Student: An arginine in a loop marks the site on our target, a bacterial sensory transduction regulator from Corynebacterium.

The target reads: MTHPEHDTPIAPVSEHTVVDILEAENLDYRLQQDPTPMVRTGFINAAVSFAIEGDYLLCDSMWRGQVDAQRAATALAAVNEWNLTQLTPTLRFFESTPGTLAFSACRRLHIAQGLSRNQAGAFVMSTLDSIVACFQWLEAQFPEAITWEQGDDEHTHDGHDDRPGQADDAEEEK

The starting 64-residue minibinder reads: MHLEEFREIFGSDVDEYEEEIREMEEEMERSEDPSEVYKRFWSWLFATMLGLLPKGSSWKAFRR

Structure prediction before any mutation:
Amino acid sequence: MTHPEHDTPIAPVSEHTVVDILEAENLDYRLQQDPTPMVRTGFINAAVSFAIEGDYLLCDSMWRGQVDAQRAATALAAVNEWNLTQLTPTLRFFESTPGTLAFSACRRLHIAQGLSRNQAGAFVMSTLDSIVACFQWLEAQFPEAITWEQGDDEHTHDGHDDRPGQADDAEEEK
Amino acid sequence: MHLEEFREIFGSDVDEYEEEIREMEEEMERSEDPSEVYKRFWSWLFATMLGLLPKGSSWKAFRR
Repeated sequence: MTHPEHDTPIAPVSEHTVVDILEAENLDYRLQQDPTPMVRTGFINAAVSFAIEGDYLLCDSMWRGQVDAQRAATALAAVNEWNLTQLTPTLRFFESTPGTLAFSACRRLHIAQGLSRNQAGAFVMSTLDSIVACFQWLEAQFPEAITWEQGDDEHTHDGHDDRPGQADDAEEEK
Repeated sequence: MHLEEFREIFGSDVDEYEEEIREMEEEMERSEDPSEVYKRFWSWLFATMLGLLPKGSSWKAFRR
């Protein structure tokens, strides 16, 4: 195929439809077949899965942050604000273990008639983009929950000397 | 149990870590701060499932 883009006819959707899109976008994934077929992908702050249930392609995701349960009123207000102002994804929270709140975001698409390649690509990529936006927004609401490395300033441009161990580098000299 | 919750999030690959999940649950039962134990384990599991840690790392030593 020497030309960059052409669509396909409408066809039944499978987990391989999602895999083909992720591969074309150079995104890492894992295809799992036991117990339920699922395409798993992720980012530093999010676990994401695609699965087919009945006539729906489902995307579920889990934010990496965990919030203290005493902040439940703030969590409820944040979830309500997101869901009232954004079409997708749907944000929710729940108690992941006593004392700790987790957040998930989901979106689904009705696929009974099938999708073309471009329709599937649009759903997968717009859904991933919306999840990233949602969890970035959530990180502004609960910055205390971030325990992973953020691209949080001018240092994201690879300042090799601003790695966490700069003072520890002096220890290496000793 | 936490295994089923983690399996819904990460898939069946998490089954490899059933013993670690059980260890975390035991430590939570004897801890004065079970949520801290859970959060530490969660951060380790998340990093492990996304391929961010070397194979064989220990959740008990993990700080992030």

How are the swaps judged?

Tutor: Each trial is compared with the reference, the best design so far. Every structure and binding effect we discuss is a computed prediction, not a measurement.

Student: Would M49L improve the starting binder?

Tutor: No, it's a predicted setback. In binder helix 3, M49 makes a backbone hydrogen bond to target R40, whereas leucine finds no lasting contact. Binder F10 also loses its backbone bond to target Q32. Leucine has the same backbone atoms, so the effect is probably indirect.

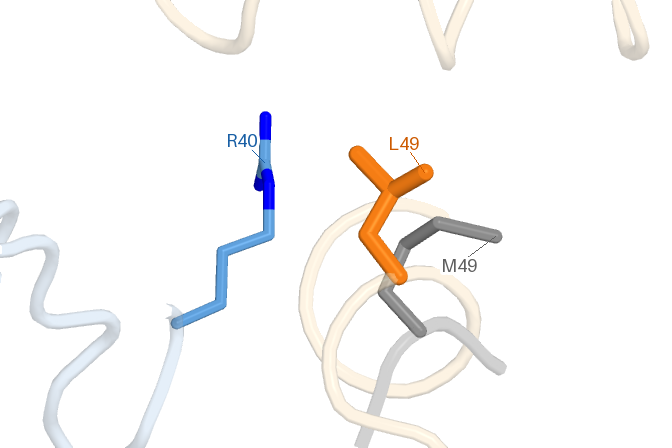
M49L beside target R40, with the old side chain gray, the new one orange and the target blue. These views use one predicted model apiece and draw its polar contacts as dashes; the text counts only contacts that most of the models share.

Student: Assume W42F is introduced. Is binding predicted to drop?

Tutor: Yes, it's predicted to drop steeply. Binder W42, in helix 3, rests against target M62, R64 and Q66 and hydrogen-bonds to the R64 backbone. With phenylalanine, the binder cannot be placed reliably. The smaller ring lacks tryptophan's NH donor, so both size and hydrogen bonding may matter.

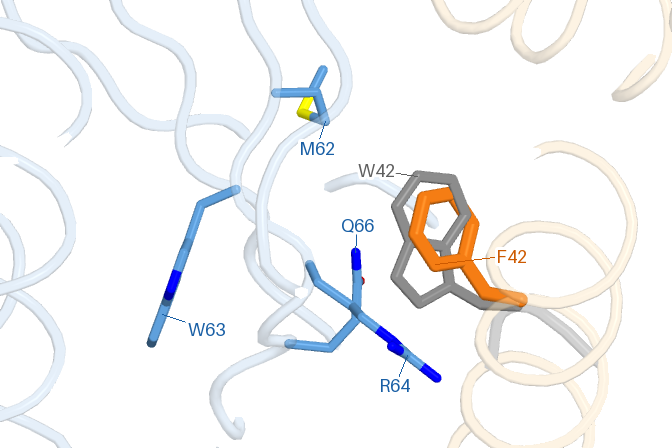
W42F laid onto the earlier pose, with target M62, W63, R64 and Q66.

Student: Should S43N count as a gain-of-binding variant?

Tutor: Yes, the predicted gain is large. Binder S43, in helix 3, only grazes target R64 and T147. Asparagine hydrogen-bonds to T147, presumably because its longer side chain spans the gap. Although binder D13 loses a hydrogen bond to target Q32, this becomes the reference.

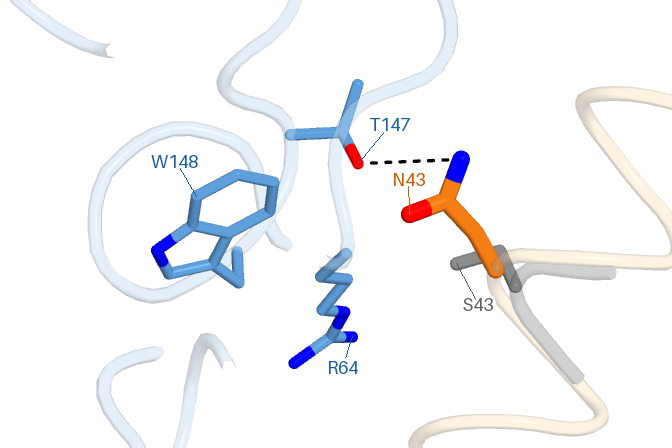
S43N with target R64, T147 and W148.

Student: Is K39R affinity-enhancing, affinity-reducing or affinity-neutral?

Tutor: Strongly affinity-reducing, by prediction. Binder K39, in helix 3, lies against target Q66 and T100. Arginine keeps both contacts and adds a hydrogen bond to T100, so the contacts don't explain the loss.

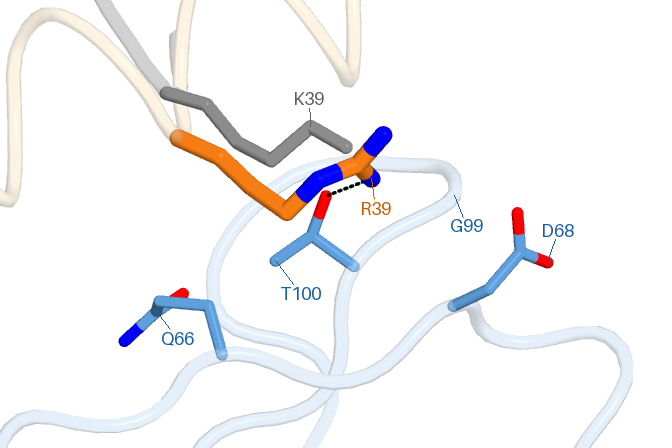
K39R with target Q66, D68, G99 and T100.

Student: Would F46D improve on the reference?

Tutor: No, it's a major predicted setback. Binder F46, in helix 3, nestles against target N45, A46, A47 and R64, and the aspartate variant has no dependable pose. A small charged group is probably a poor substitute for a broad nonpolar ring here, even with an arginine nearby.

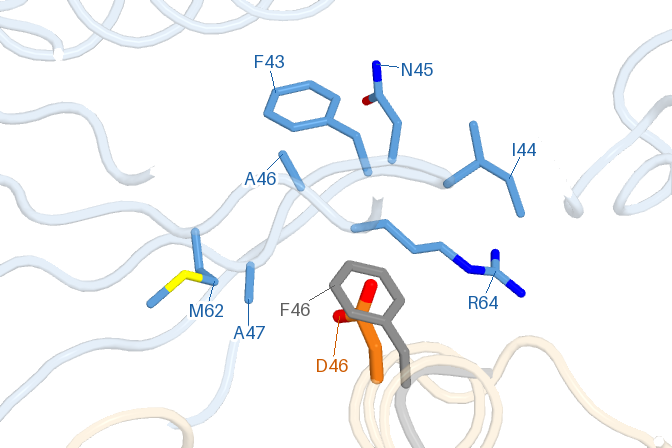
F46D laid onto the earlier pose, with target N45, A46, A47 and R64.

Student: Suppose E8W+P54K goes in. Is binding predicted to drop?

Tutor: No, it's predicted to rise. Neither original residue has a steady target contact. Now binder W8, in helix 1, brushes target M38 and M62, and binder K54, in helix 3, brushes target D28. The pose shifts, bringing binder L53 against target Y29, R40 and T41. That packing may supply the gain, but neither swap can be credited alone. Both join the reference.

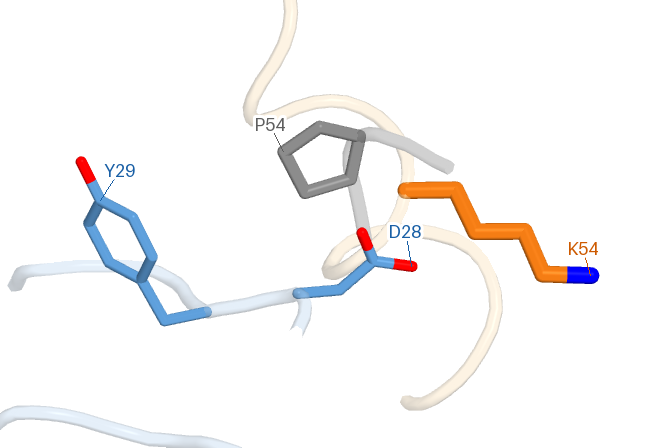
P54K with target D28 and Y29.

Student: Does F46Q gain binding?

Tutor: No, it's predicted to lose heavily. The ring that covers target N45, A46, A47 and R64 is gone, and no trustworthy pose emerges. Glutamine is uncharged, so the two swaps at this position together point to the missing nonpolar ring more than to aspartate's charge.

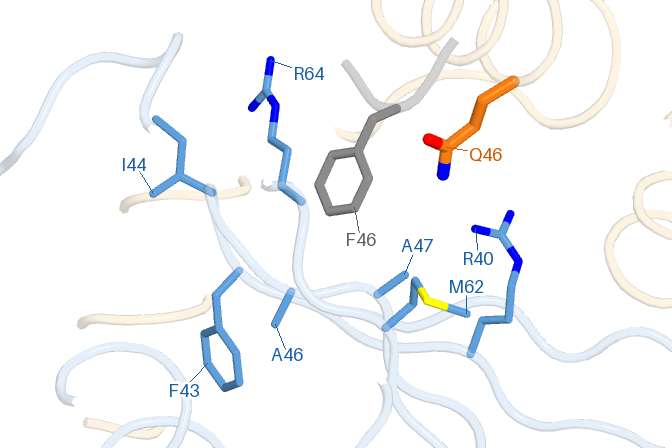
F46Q laid onto the earlier pose, with target A46, A47, M62 and R64.

Student: How would you categorise N43D?

Tutor: Affinity-neutral in the predictions. In the current reference, binder N43 hydrogen-bonds to target R64 and T147. Aspartate keeps the T147 bond and forms a salt bridge with R64. However, the pose moves, and binder S35 loses its bonds to target P98 and T100. Gains and losses may cancel, and asparagine stays.

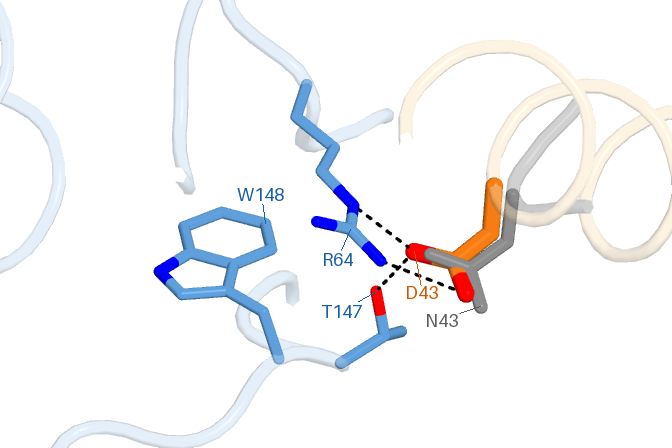
N43D with target R64, T147 and W148.

Student: Would moving to D13Y improve our binder?

Tutor: No, a setback is predicted. Binder D13, in helix 2, forms salt bridges with target R30 and R40. In a shifted pose, tyrosine touches and hydrogen-bonds to R30, but both bridges vanish. This pair of positive side chains seems to prefer a negative partner.

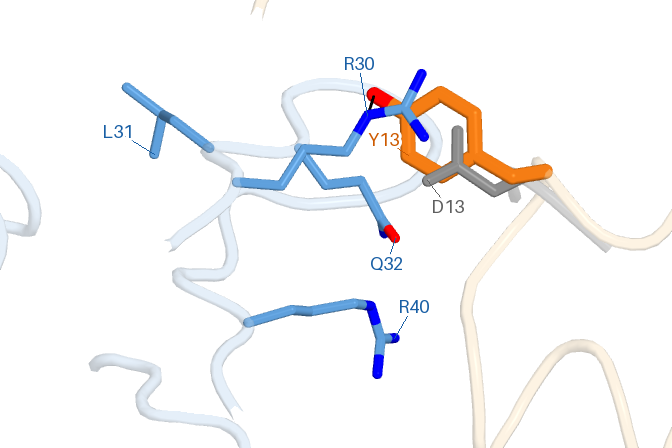
D13Y with target R30, L31, Q32 and R40.

Student: With H2R+K39R, is binding expected to fall?

Tutor: No, it's expected to stay level. Binder H2, in helix 1, hydrogen-bonds to target T97; arginine keeps that bond and adds one to the backbone of target S96. Binder R39 again touches target Q66 and bonds to T100. H2R might offset the cost of K39R, but the pose shifts and the reference has changed since K39R alone, so that is uncertain. Neither swap is kept.

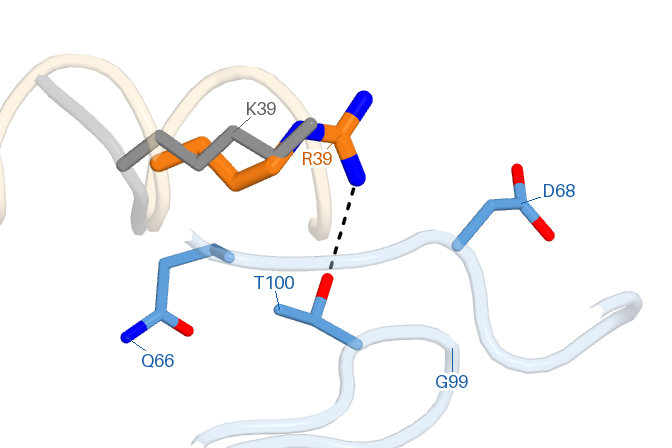
K39R, from the paired swap, with target Q66, D68, G99 and T100.

Student: Should F10A be considered a gain-of-binding variant?

Tutor: No, it loses predicted binding. Binder F10, in helix 1, sits against target A47 and bonds through its backbone to target R40. Alanine preserves the bond but loses the packing, and as the binder resettles, its I9 leaves target M62. The ring probably helps seat this helix.

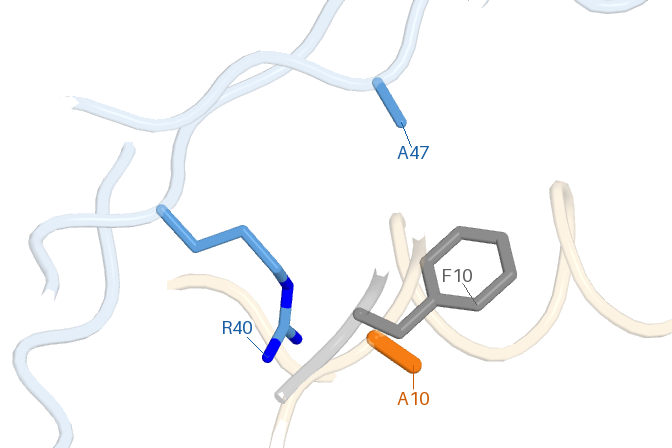
F10A with target R40 and A47.

Student: Which category fits F10Y+N43L?

Tutor: Sharply affinity-reducing, as computed. Tyrosine adds a hydroxyl to the ring beside target A47, while leucine cannot make asparagine's side-chain hydrogen bonds to target R64 and T147. There is no reliable pose to inspect, and either swap or both could be responsible.

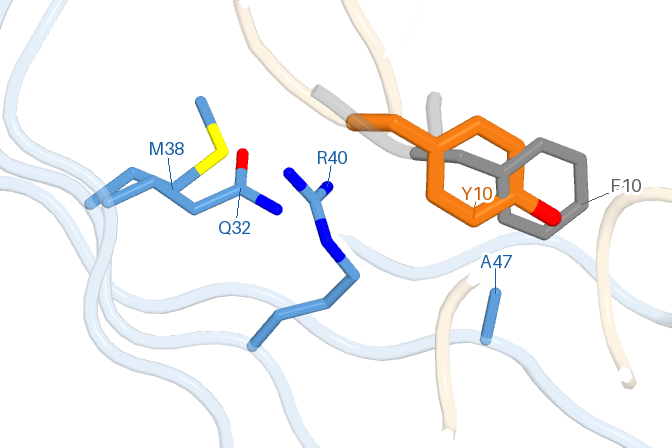
F10Y with target Q32, M38, R40 and A47.

Student: Would M28T+S35N be an improvement?

Tutor: No, it's predicted to be a lateral change. Binder M28, in helix 2, leans on target T97, a contact threonine gives up. Binder S35, in helix 3, hydrogen-bonds to the target's P98 backbone and T100; asparagine instead touches target G99. Those original contacts may be dispensable, or new packing by binder W8 and I9 in the shifted pose may compensate. The reference stands.

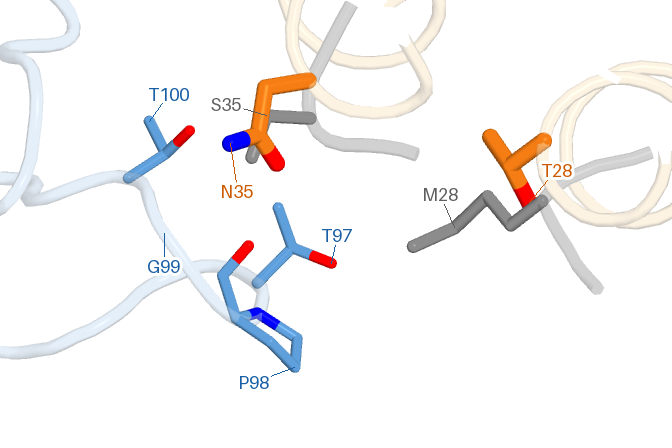
M28T+S35N with target T97, P98, G99 and T100.

Student: Assume L50P is introduced. Does predicted binding drop?

Tutor: Yes, the predicted drop is large. Binder L50 covers target G42 and F43, whereas proline meets target R30 in an altered pose. Binder L53 also leaves target Y29, R40 and T41, making new contacts with G42 and F43. Proline lacks the backbone NH that helices use for hydrogen bonding, so it may distort binder helix 3 as well as removing leucine's bulk.

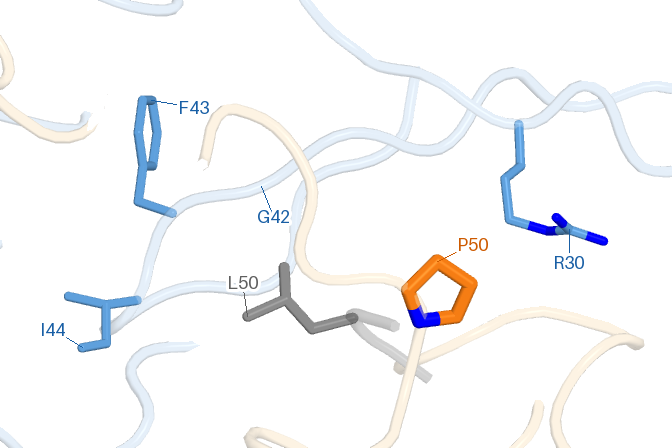
L50P with target R30, G42, F43 and I44.

Student: Is W8Y+Y38D a gain-of-binding variant?

Tutor: No, it's modelled to lose binding. Binder position 8 goes from glancing contacts to packing and hydrogen bonding with target D60. In helix 3, binder Y38 lies on target S96 and T97; aspartate keeps T97, drops S96 and bonds to target Q66. The pose shifts, and binder H2 and S35 lose their hydrogen bonds to the target's T97 to T100 stretch. A looser hold there may be the cause, though the swaps aren't separated.

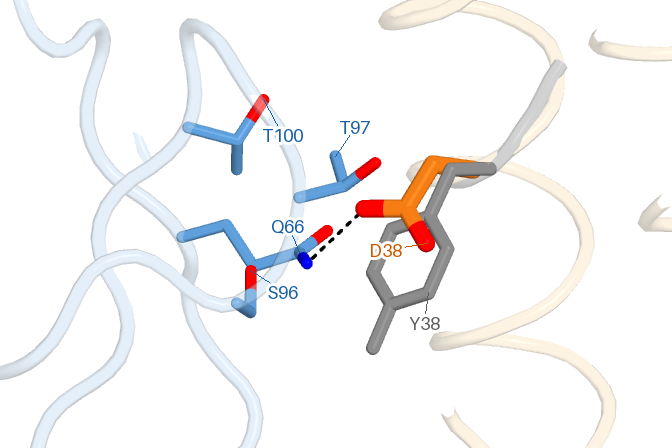
Y38D with target Q66, S96, T97 and T100.

Student: Does I9L+L53Y enhance affinity, reduce it or leave it alone?

Tutor: It reduces predicted affinity. At binder position 9, in helix 1, leucine retains the contact with target M62 and adds a backbone bond to target R40. Binder L53, in helix 3, spans target D28, Y29, R40, T41 and G42; tyrosine keeps only R40 and T41 and adds R30. In the changed pose, binder D13 loses its salt bridge to target R40. These losses may explain the result, but neither swap can be singled out.

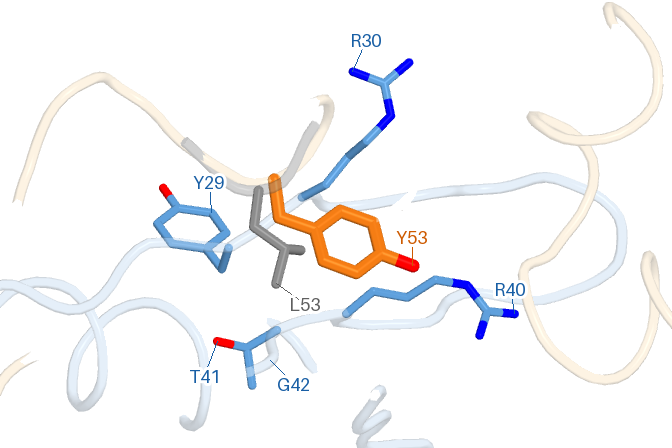
L53Y, with the old binder laid onto the new pose, near target Y29, R30, R40, T41 and G42.

Student: Would trading the reference for K55V help?

Tutor: No, the prediction is a sideways move. Binder K55, in helix 3, only skims target R30, and valine has no steady contact. The pose shifts, but this side chain seems to contribute little. Lysine stays.

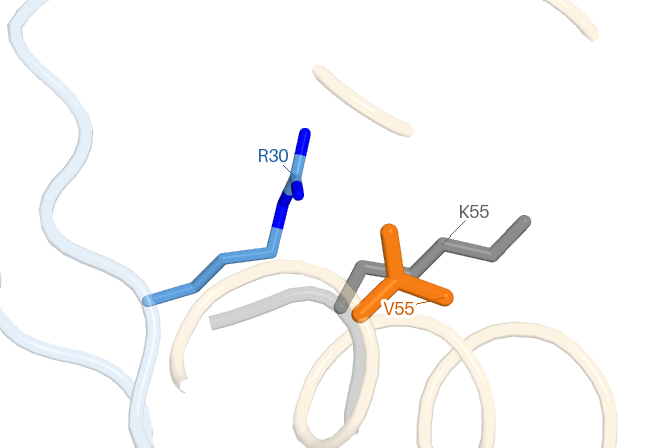
K55V with target R30.

Student: If D13V is introduced, is binding predicted to drop?

Tutor: Yes, it's predicted to drop a long way. Binder D13's salt bridges to target R30 and R40 disappear, the pose moves, and valine makes no lasting contact. Like the tyrosine result, this suggests that the negative charge matters.

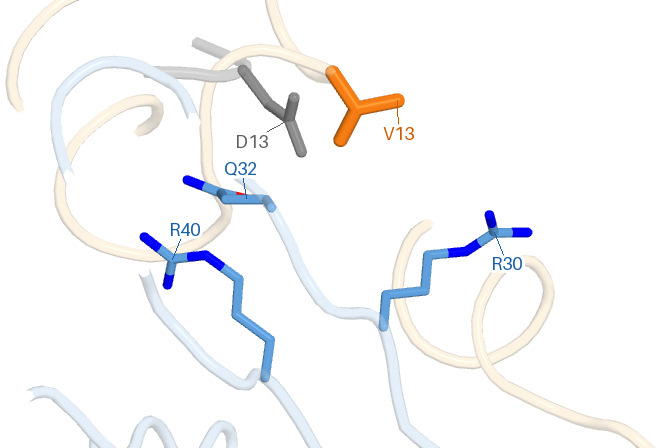
D13V with target R30, Q32 and R40.

Student: Which design comes out best overall?

Tutor: The one carrying E8W+S43N+P54K. It is predicted to bind far better than the start, and its interface is modelled with confidence.

Its sequence is: MHLEEFRWIFGSDVDEYEEEIREMEEEMERSEDPSEVYKRFWNWLFATMLGLLKKGSSWKAFRR

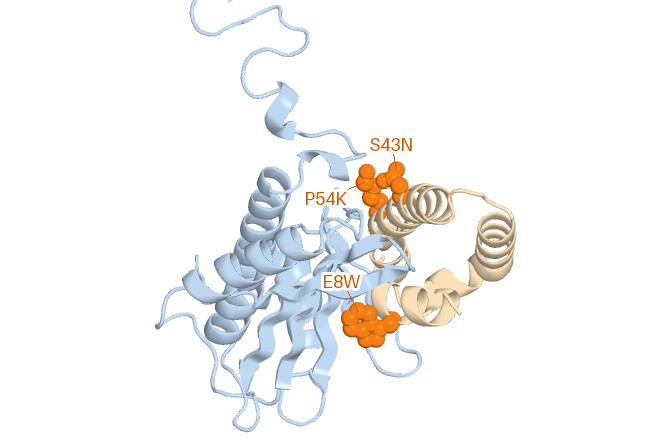
The whole final complex, target pale blue and binder pale orange, with the side chains changed by E8W+S43N+P54K as orange spheres.

Student: So what does this target want from a binder?

Tutor: The predictions favor large nonpolar side chains along binder helix 3: tryptophan at 42 against target M62, Q66 and the R64 backbone, phenylalanine at 46 over target N45 to A47, and leucine at 50 on target G42 and F43. Leucine at binder position 53 appears to extend that surface, though the evidence comes from paired swaps, as it does for binder W8 and K54. In helix 1, binder F10 adds a ring against target A47.

Around that packing, they favor matched polar partners: aspartate at binder position 13 for target R30 and R40, and asparagine or aspartate at binder position 43 for target R64 and T147. Binder position 55 tolerates valine, and positions 28 and 35 tolerate their joint swap.

On the binder, the predictions argue against shrinking F10 or W42, making F46 polar, removing the charge of D13, putting proline at 50, or introducing K39R alone. They also caution against judging a swap by a new hydrogen bond, since several variants gain one and still fare worse.